A binder for this site on the DUF7674 family protein from Actinoplanes has a mixed surface to match. Exposed leucine, valine and tyrosine side chains lie among many acids and a few arginines, so covering the nonpolar patches also takes water away from charged and polar groups, which then need new partners.

Target sequence: MSDYVPSPVAVAAMRRLVASVAGTGPILEEHVNDNDEVLPHLLIADLRRWFVDAVVAGNARGVTDFLAAIEVLYASEDPDTRNVMEVSFMEDLLALPDANEQAAIEVLQLRAGPRTREGLIATYTYLHPPGDEARPAS

Starting design, an 87-residue minibinder: MSELDEFMAELLERMIEELYELLEELDDDDDDDDDEDFKELIRRFLRNLRRFLHDIKNGKENRPYNRVFAFVAVLKELLSALKKRRR

Modelled complex:
């Protein structure tokens, strides 16, 4: 048993996301094979990449289902689930996006549900507070 | 710089140091690119940590300190995943 035990609520939320979005099952399978458990922050990073790829590929159903699934996660009362979405989904996407990630951000801006939109705005404001320099050097 | 800022900055500095050590270890132990996706994940996480540390040190107003707890969880997940890869 490792020293770290992820939140069971966050783990269940990740499994529910995967169950509701066709095509993400193999990502969960590989993740569990590699890690022997669900690690929500790491898993959501792979699912974020899947979402970006779905946008670029024009997978309209996958995009619609993913947006609906993350709206549930953003609406969660569980702070660990919200932290996964804030740090390992949204911040990582918004911090220094490439062209494909920018396309996914535009989809979020146009089509995200209200709780996801609140999260997008909060993360954007954190990254670009009024009057501050826009971006750190990489 | 407040007492909370100092504590958070020290914590972030230790996390960043550990992440650089992990990257160096993965580079030394691996002659192929099996770990390249994992290393890229660490690099993206480092970027976010370094940004937050910079904001603390420069006294930025909008600093959601609860984000540090999320960063700790990310680090613990990375360490857990690394243990599995080494077996």
């Amino acid at each position: 048993m490792s020293d770290y035990v992820p939140s069971p609520v966050a783990v269940a939320a990740m499994r529910r996301l995967v169950a509701s979005v066709a095509g993400t099952g193999p990502i969960l399978e590989e993740h569990v094979n590699d890690n022997d458990e669900v690690l929500p922050h790491l898993l959501i990073a792979d699912l974020r990449r899947w979402f970006v790829d779905a946008v670029v590929a024009g997978n309209a159903r996958g995009v619609t289902d993913f947006l609906a699934a993350i709206e549930v996660l953003y609406a969660s009362e569980d702070p660990d689930t919200r932290n996964v979405m804030e740090v390992s989904f949204m911040e990582d996407l918004l911090a220094l996006p490439d062209a494909n990630e920018q396309a996914a951000i535009e989809v979020l801006q146009l089509r995200a549900g209200p709780r996801t939109r609140e999260g997008l705005i909060a993360t954007y404001t954190y990254l670009h507070p009024p009057g501050d320099e826009a971006r750190p050097a990489s | 710089m407040s007492e909370l800022d100092e504590f958070m900055a020290e914590l972030l500095e230790r996390m960043i140091e550990e992440l650089y050590e992990l990257l160096e270890e993965l580079d030394d132990d691996d002659d192929d690119d099996d770990d390249e996706d994992f290393k890229e994940l660490i690099r993206r996480f480092l970027r976010n940590l370094r940004r937050f540390l910079h904001d603390i040190k420069n006294g930025k107003e909008n600093r959601p300190y609860n984000r540090v707890f999320a960063f700790v969880a990310v680090l613990k997940e990375l360490l857990s995943a690394l243990k599995k890869r080494r077996r």

All structures and outcomes here are computed, from predicted complexes assessed at the interface, and none is measured. The binder meets the target mainly through helices 2 and 3. Each trial makes swaps in the parent, the best design so far.

Trial 1, R67->M/E77->K, is predicted to be very harmful. In the parent's helix 3, R67 forms a salt bridge with target E91, while binder E77 hydrogen-bonds to target Y4 and the backbone of target H41 and L42. Methionine has no charge and lysine cannot accept hydrogen bonds from backbone amides, so either swap could be responsible. The variant has no reliable placement on the target.

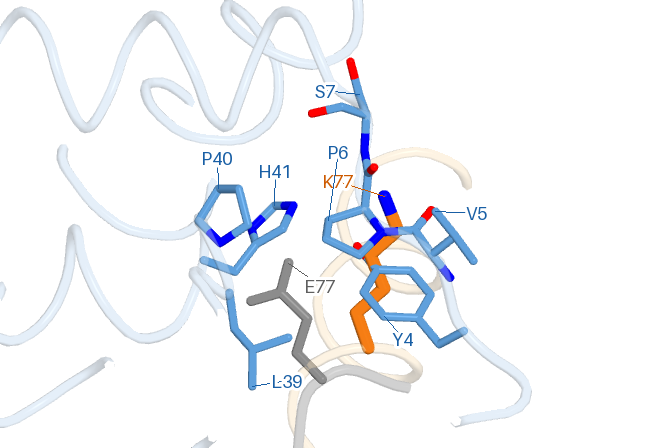
E77->K laid onto the parent's pose, with the old side chain gray, the new one orange, and target residues including Y4, L39 and H41 blue. These views use one predicted model apiece and draw its polar contacts as dashes; the description keeps to bonds found in a majority of the models.

Trial 2 makes N48->Y/E77->G, and computed binding goes down sharply. Binder N48, in helix 2, originally rests against target E91. Glycine removes the whole side chain at binder position 77 and tends to loosen helices, a plausible cause, although the pose is too uncertain to show new contacts.

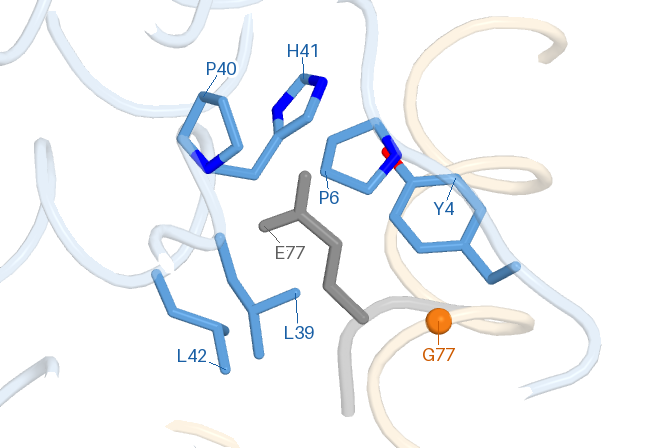
E77->G laid onto the parent's pose, near target Y4, H41 and L42.

In trial 3, A73->K/E77->L is expected to hurt badly. Binder A73 only grazes target Y4 and H41 in the parent, and again no dependable complex emerges. Leucine offers bulk at position 77 without hydrogen bonding, which hints that filling the space is not enough.

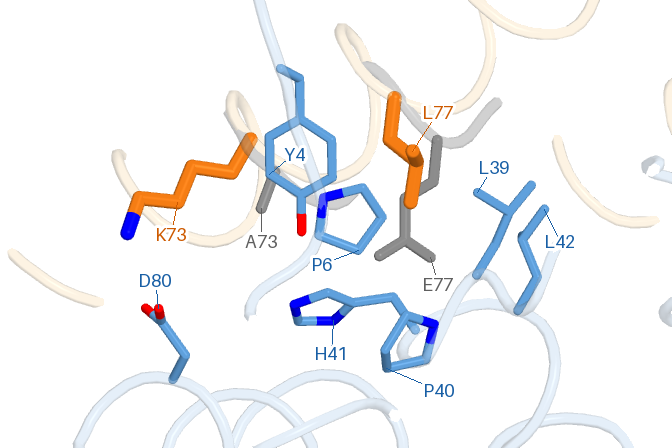
E77->L and A73->K with target Y4, L39, H41 and D80.

With V74->I/E77->D in trial 4, computed binding goes down. Binder I74 lies against target H41, as valine does. Aspartate keeps the charge and the bonds to target Y4 and the H41 backbone, but loses the bond to the L42 backbone and the packing on P40 and H41. Its shorter reach is a likely cost.

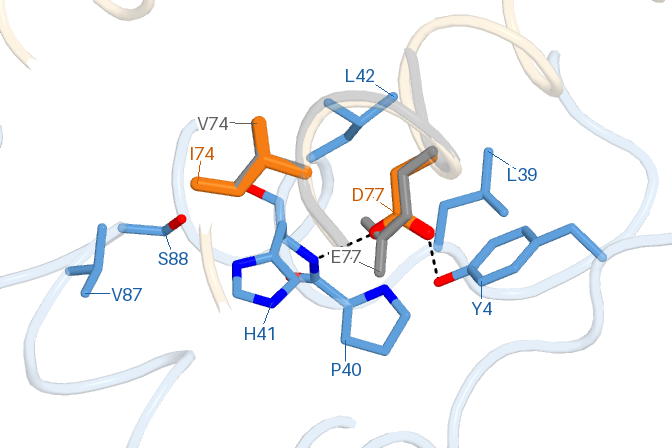
E77->D and V74->I with target Y4, H41, L42 and V87.

Trial 5, R51->V/A81->Y, is predicted to be strongly harmful. Binder R51, in helix 2, lies on target L127 and hydrogen-bonds to its backbone. Valine gives this up and touches target R135 instead. Binder Y81 settles against target L42, which alanine hardly reaches, but that apparently does not compensate.

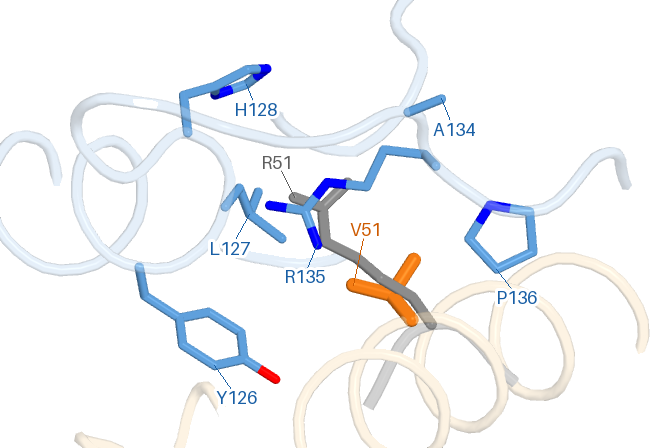
R51->V with target Y126, L127 and R135.

Trial 6 combines N48->Y/P64->N/F71->H/K84->R, and computed binding goes far down. Binder Y48 gains hydrogen bonds to target D92, binder H71 bonds to target E91, and binder N64 stays on target Y126. However, binder R84 lacks lysine's salt bridge to target E37, and binder R44 and R67 stop packing against target D92 and V87, respectively. These mixed changes do not explain so large a drop.

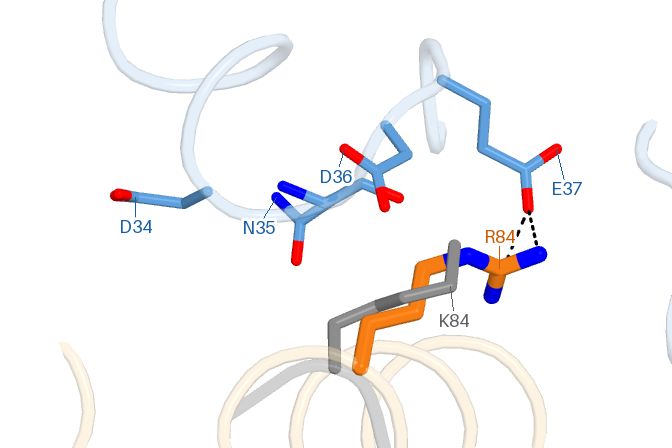
K84->R with target N35, D36 and E37.

In trial 7, R51->M/N62->L is expected to hurt. Methionine preserves the packing on target L127, and L62, in the binder's loop, makes fuller contact with target Y126. The bond to the target's L127 backbone disappears, as does binder R67's contact with target V87. Added nonpolar contact seems a poor trade for these.

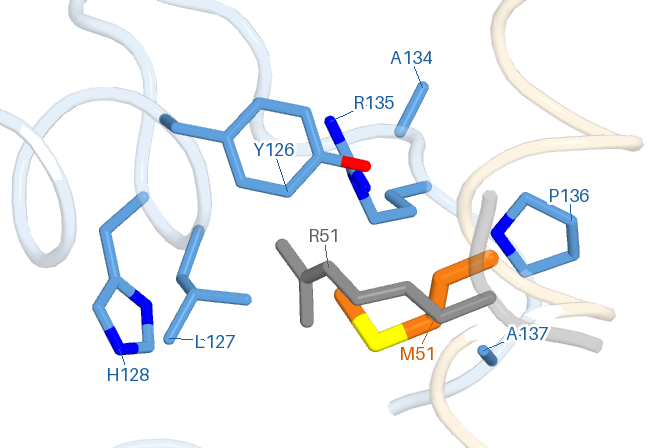
R51->M with target Y126, L127 and R135.

Trial 8, F52->Y/K83->E, is predicted to be harmless, with no clear gain. Binder Y52 stays against target Y126, and its new hydroxyl bonds to target E91. Binder position 83 only brushes the target's N terminus with either charge. The added contacts bring no evident net benefit, and the starting design remains the parent.

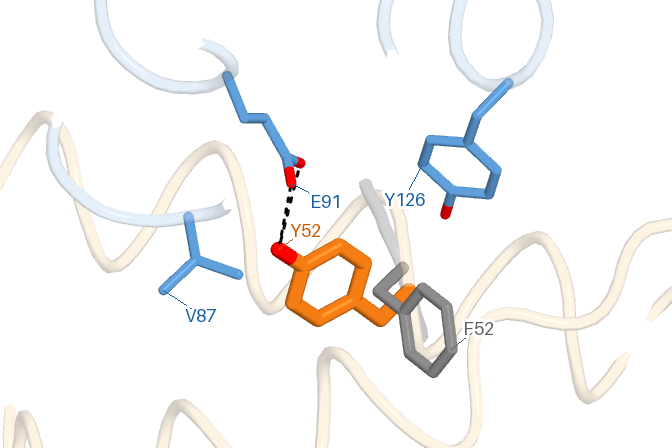
F52->Y with target V87, E91 and Y126.

Trial 9 makes N48->Q/A73->N, and computed binding goes up. Where asparagine simply rests on target E91, binder Q48 also hydrogen-bonds to it and to the backbone of target V87, probably because the extra methylene extends the amide's reach. Binder N73 now sits against target Y4, so either swap may contribute. Both are carried forward.

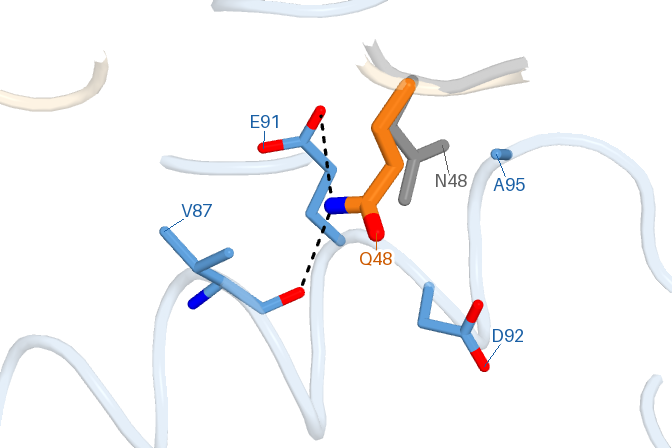
N48->Q with target V87, E91 and D92.

In trial 10, L41->Q/F52->Y/K76->Y/S80->K is predicted to be helpful. Binder position 41 trades contact with target L42 for packing on target A45 and hydrogen bonds to target R48 and D92. An amide suits that oppositely charged pair because it both accepts and donates. Binder Y52 bonds to target E91, while binder Q48 ceases to, and binder R51 loses its backbone bond but adds packing on target Y126.

On helix 3, Y76 keeps contact with target Y4. Binder K80 reaches much farther than serine, pairing with target E37, lying along target L39 and bonding to the target's Y4 backbone. No swap can be credited alone, and all four enter the parent.

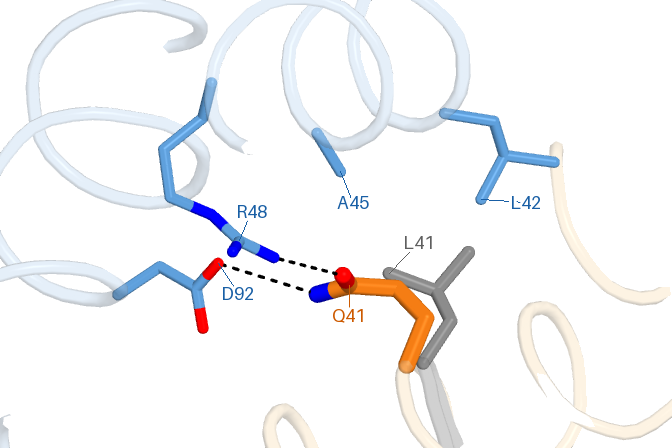
L41->Q with target L42, A45, R48 and D92.

Trial 11, R51->V/E77->Y, is expected to hurt greatly. Tyrosine still fits against target L39 through L42, but glutamate's hydrogen bonds to that backbone vanish. Binder V51 keeps target Y126 and loses target L127. Both losses echo earlier trials, and either may matter.

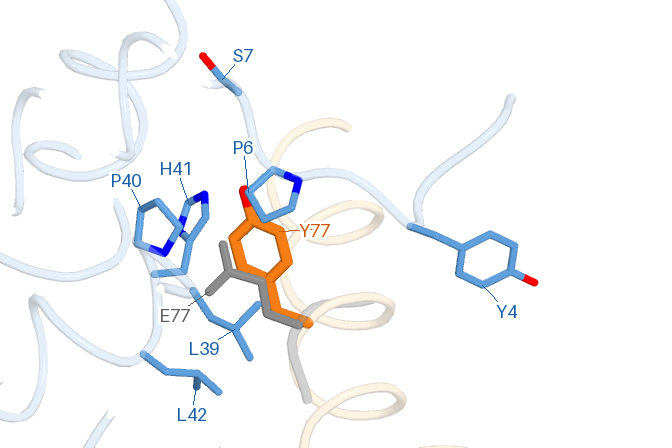
E77->Y with target P6, L39, H41 and L42.

With R44->H/R51->A/L78->W/R87->K in trial 12, computed binding goes down. Binder R44 forms salt bridges with target D92 and E101, whereas the shorter, mostly neutral histidine scarcely reaches D92. Binder A51 loses hold of target Y126 and L127. Binder W78 stays on target L42 and binder position 87 remains unengaged, so the lost helix 2 arginines are the likelier cause.

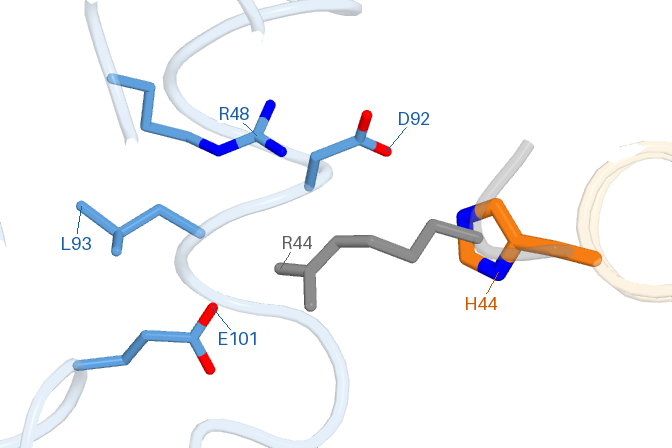
R44->H with target R48, D92 and E101.

Trial 13, D37->S/R44->K/F45->Q/P64->D, is predicted to be severely harmful. Binder K44 keeps the salt bridge to target E101 but loses the bridge and backbone bond to target D92, suggesting that arginine's broad head spans these acids better. Binder Q45 leaves target S88, and binder D64 retains little of proline's contact with target Y126. Binder position 37 is marginal before and after.

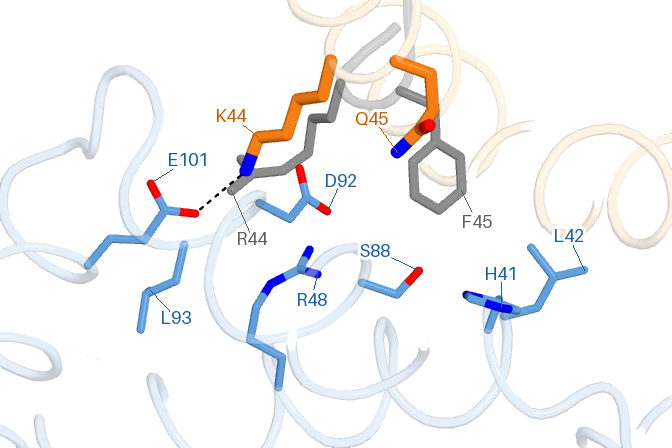
R44->K and F45->Q with target R48, S88, D92 and E101.

In trial 14, D37->N/F45->N/R47->L/F71->W is expected to hurt. Binder L47 and W71 maintain contact with target L96 and V87, respectively, and binder N37 loses only a glancing touch on target R49. Binder N45 no longer reaches target S88, and binder Q41 slips off target A45. As in trial 13, the phenylalanine ring may be supporting this patch.

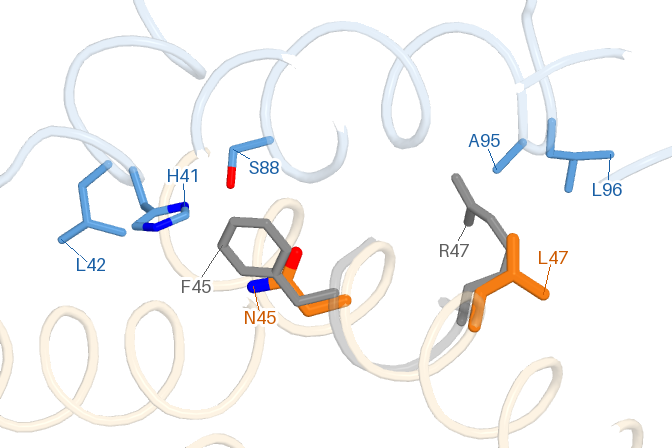
F45->N and R47->L with target L42, S88 and L96.

Trial 15 makes N62->S/E77->R, and computed binding goes down steeply. Binder N62 hardly meets target Y126 in the parent, so suspicion falls on position 77, where a bulky cation replaces a hydrogen-bond acceptor facing backbone amides. The variant cannot be placed with confidence.

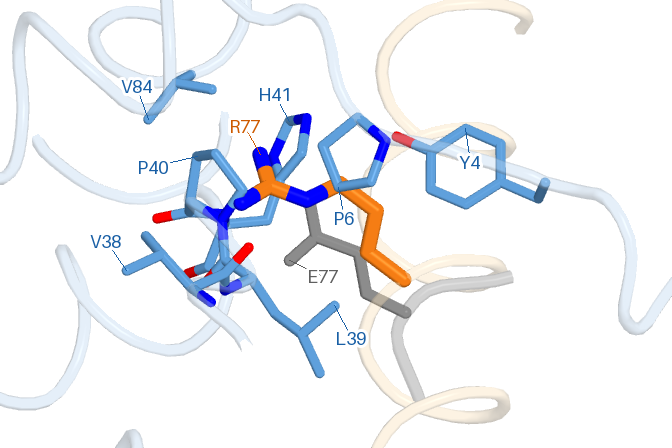
E77->R laid onto the parent's pose, near target Y4, L39 and H41.

Trial 16, N62->H/R67->E/E77->Q/K84->M, is predicted to be highly harmful. In the parent, R67 pairs with target E86 and E91, and binder K84 with target D36. The swaps reverse the first charge, remove the second and neutralize binder E77. Any of these could contribute, and no trustworthy pose is available to inspect.

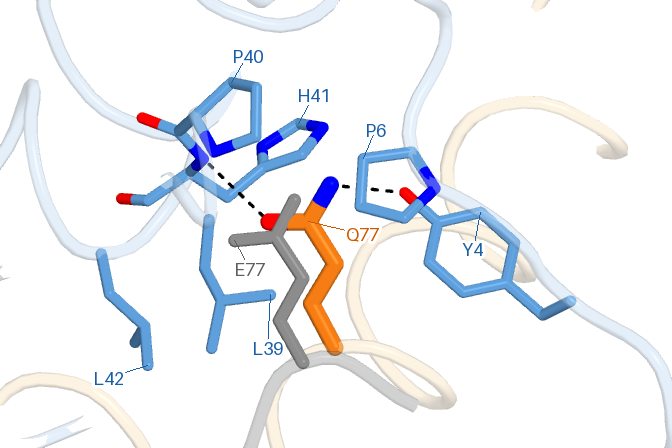
E77->Q with target Y4, L39, H41 and L42.

The best design overall comes from trial 10. It carries L41->Q/N48->Q/F52->Y/A73->N/K76->Y/S80->K and is predicted to bind better than the start.

Final sequence: MSELDEFMAELLERMIEELYELLEELDDDDDDDDDEDFKEQIRRFLRQLRRYLHDIKNGKENRPYNRVFAFVNVLYELLKALKKRRR

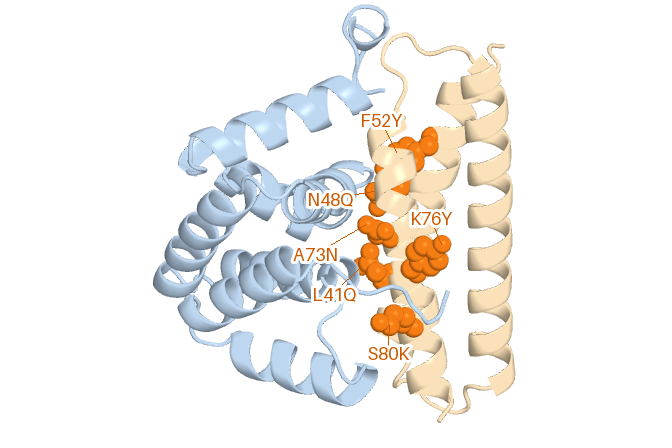
The final complex, with the target pale blue, the binder pale orange and side chains that differ from the start as orange spheres.

The predictions most consistently favor glutamate at binder position 77, with the charge and length to engage the backbone of target H41 and L42. Every variant replacing it fares worse, the aspartate one least so, although each also carries other swaps. They also favor binder cations facing target acids: R44 toward D92 and E101, R67 toward E86 and E91, and K80 and K84 toward E37 and D36.

Elsewhere, the favored binder has long amides at 41 and 48 for hydrogen bonding, arginine at 51 across target Y126 and L127, and phenylalanine at 45 against target S88. Tyrosine at binder position 52 appears at least tolerated, and binder N73 and Y76 cover target Y4. The predictions argue against shortening or neutralizing the interface arginines, putting a polar amide at 45, or exchanging a backbone hydrogen bond for nonpolar bulk alone.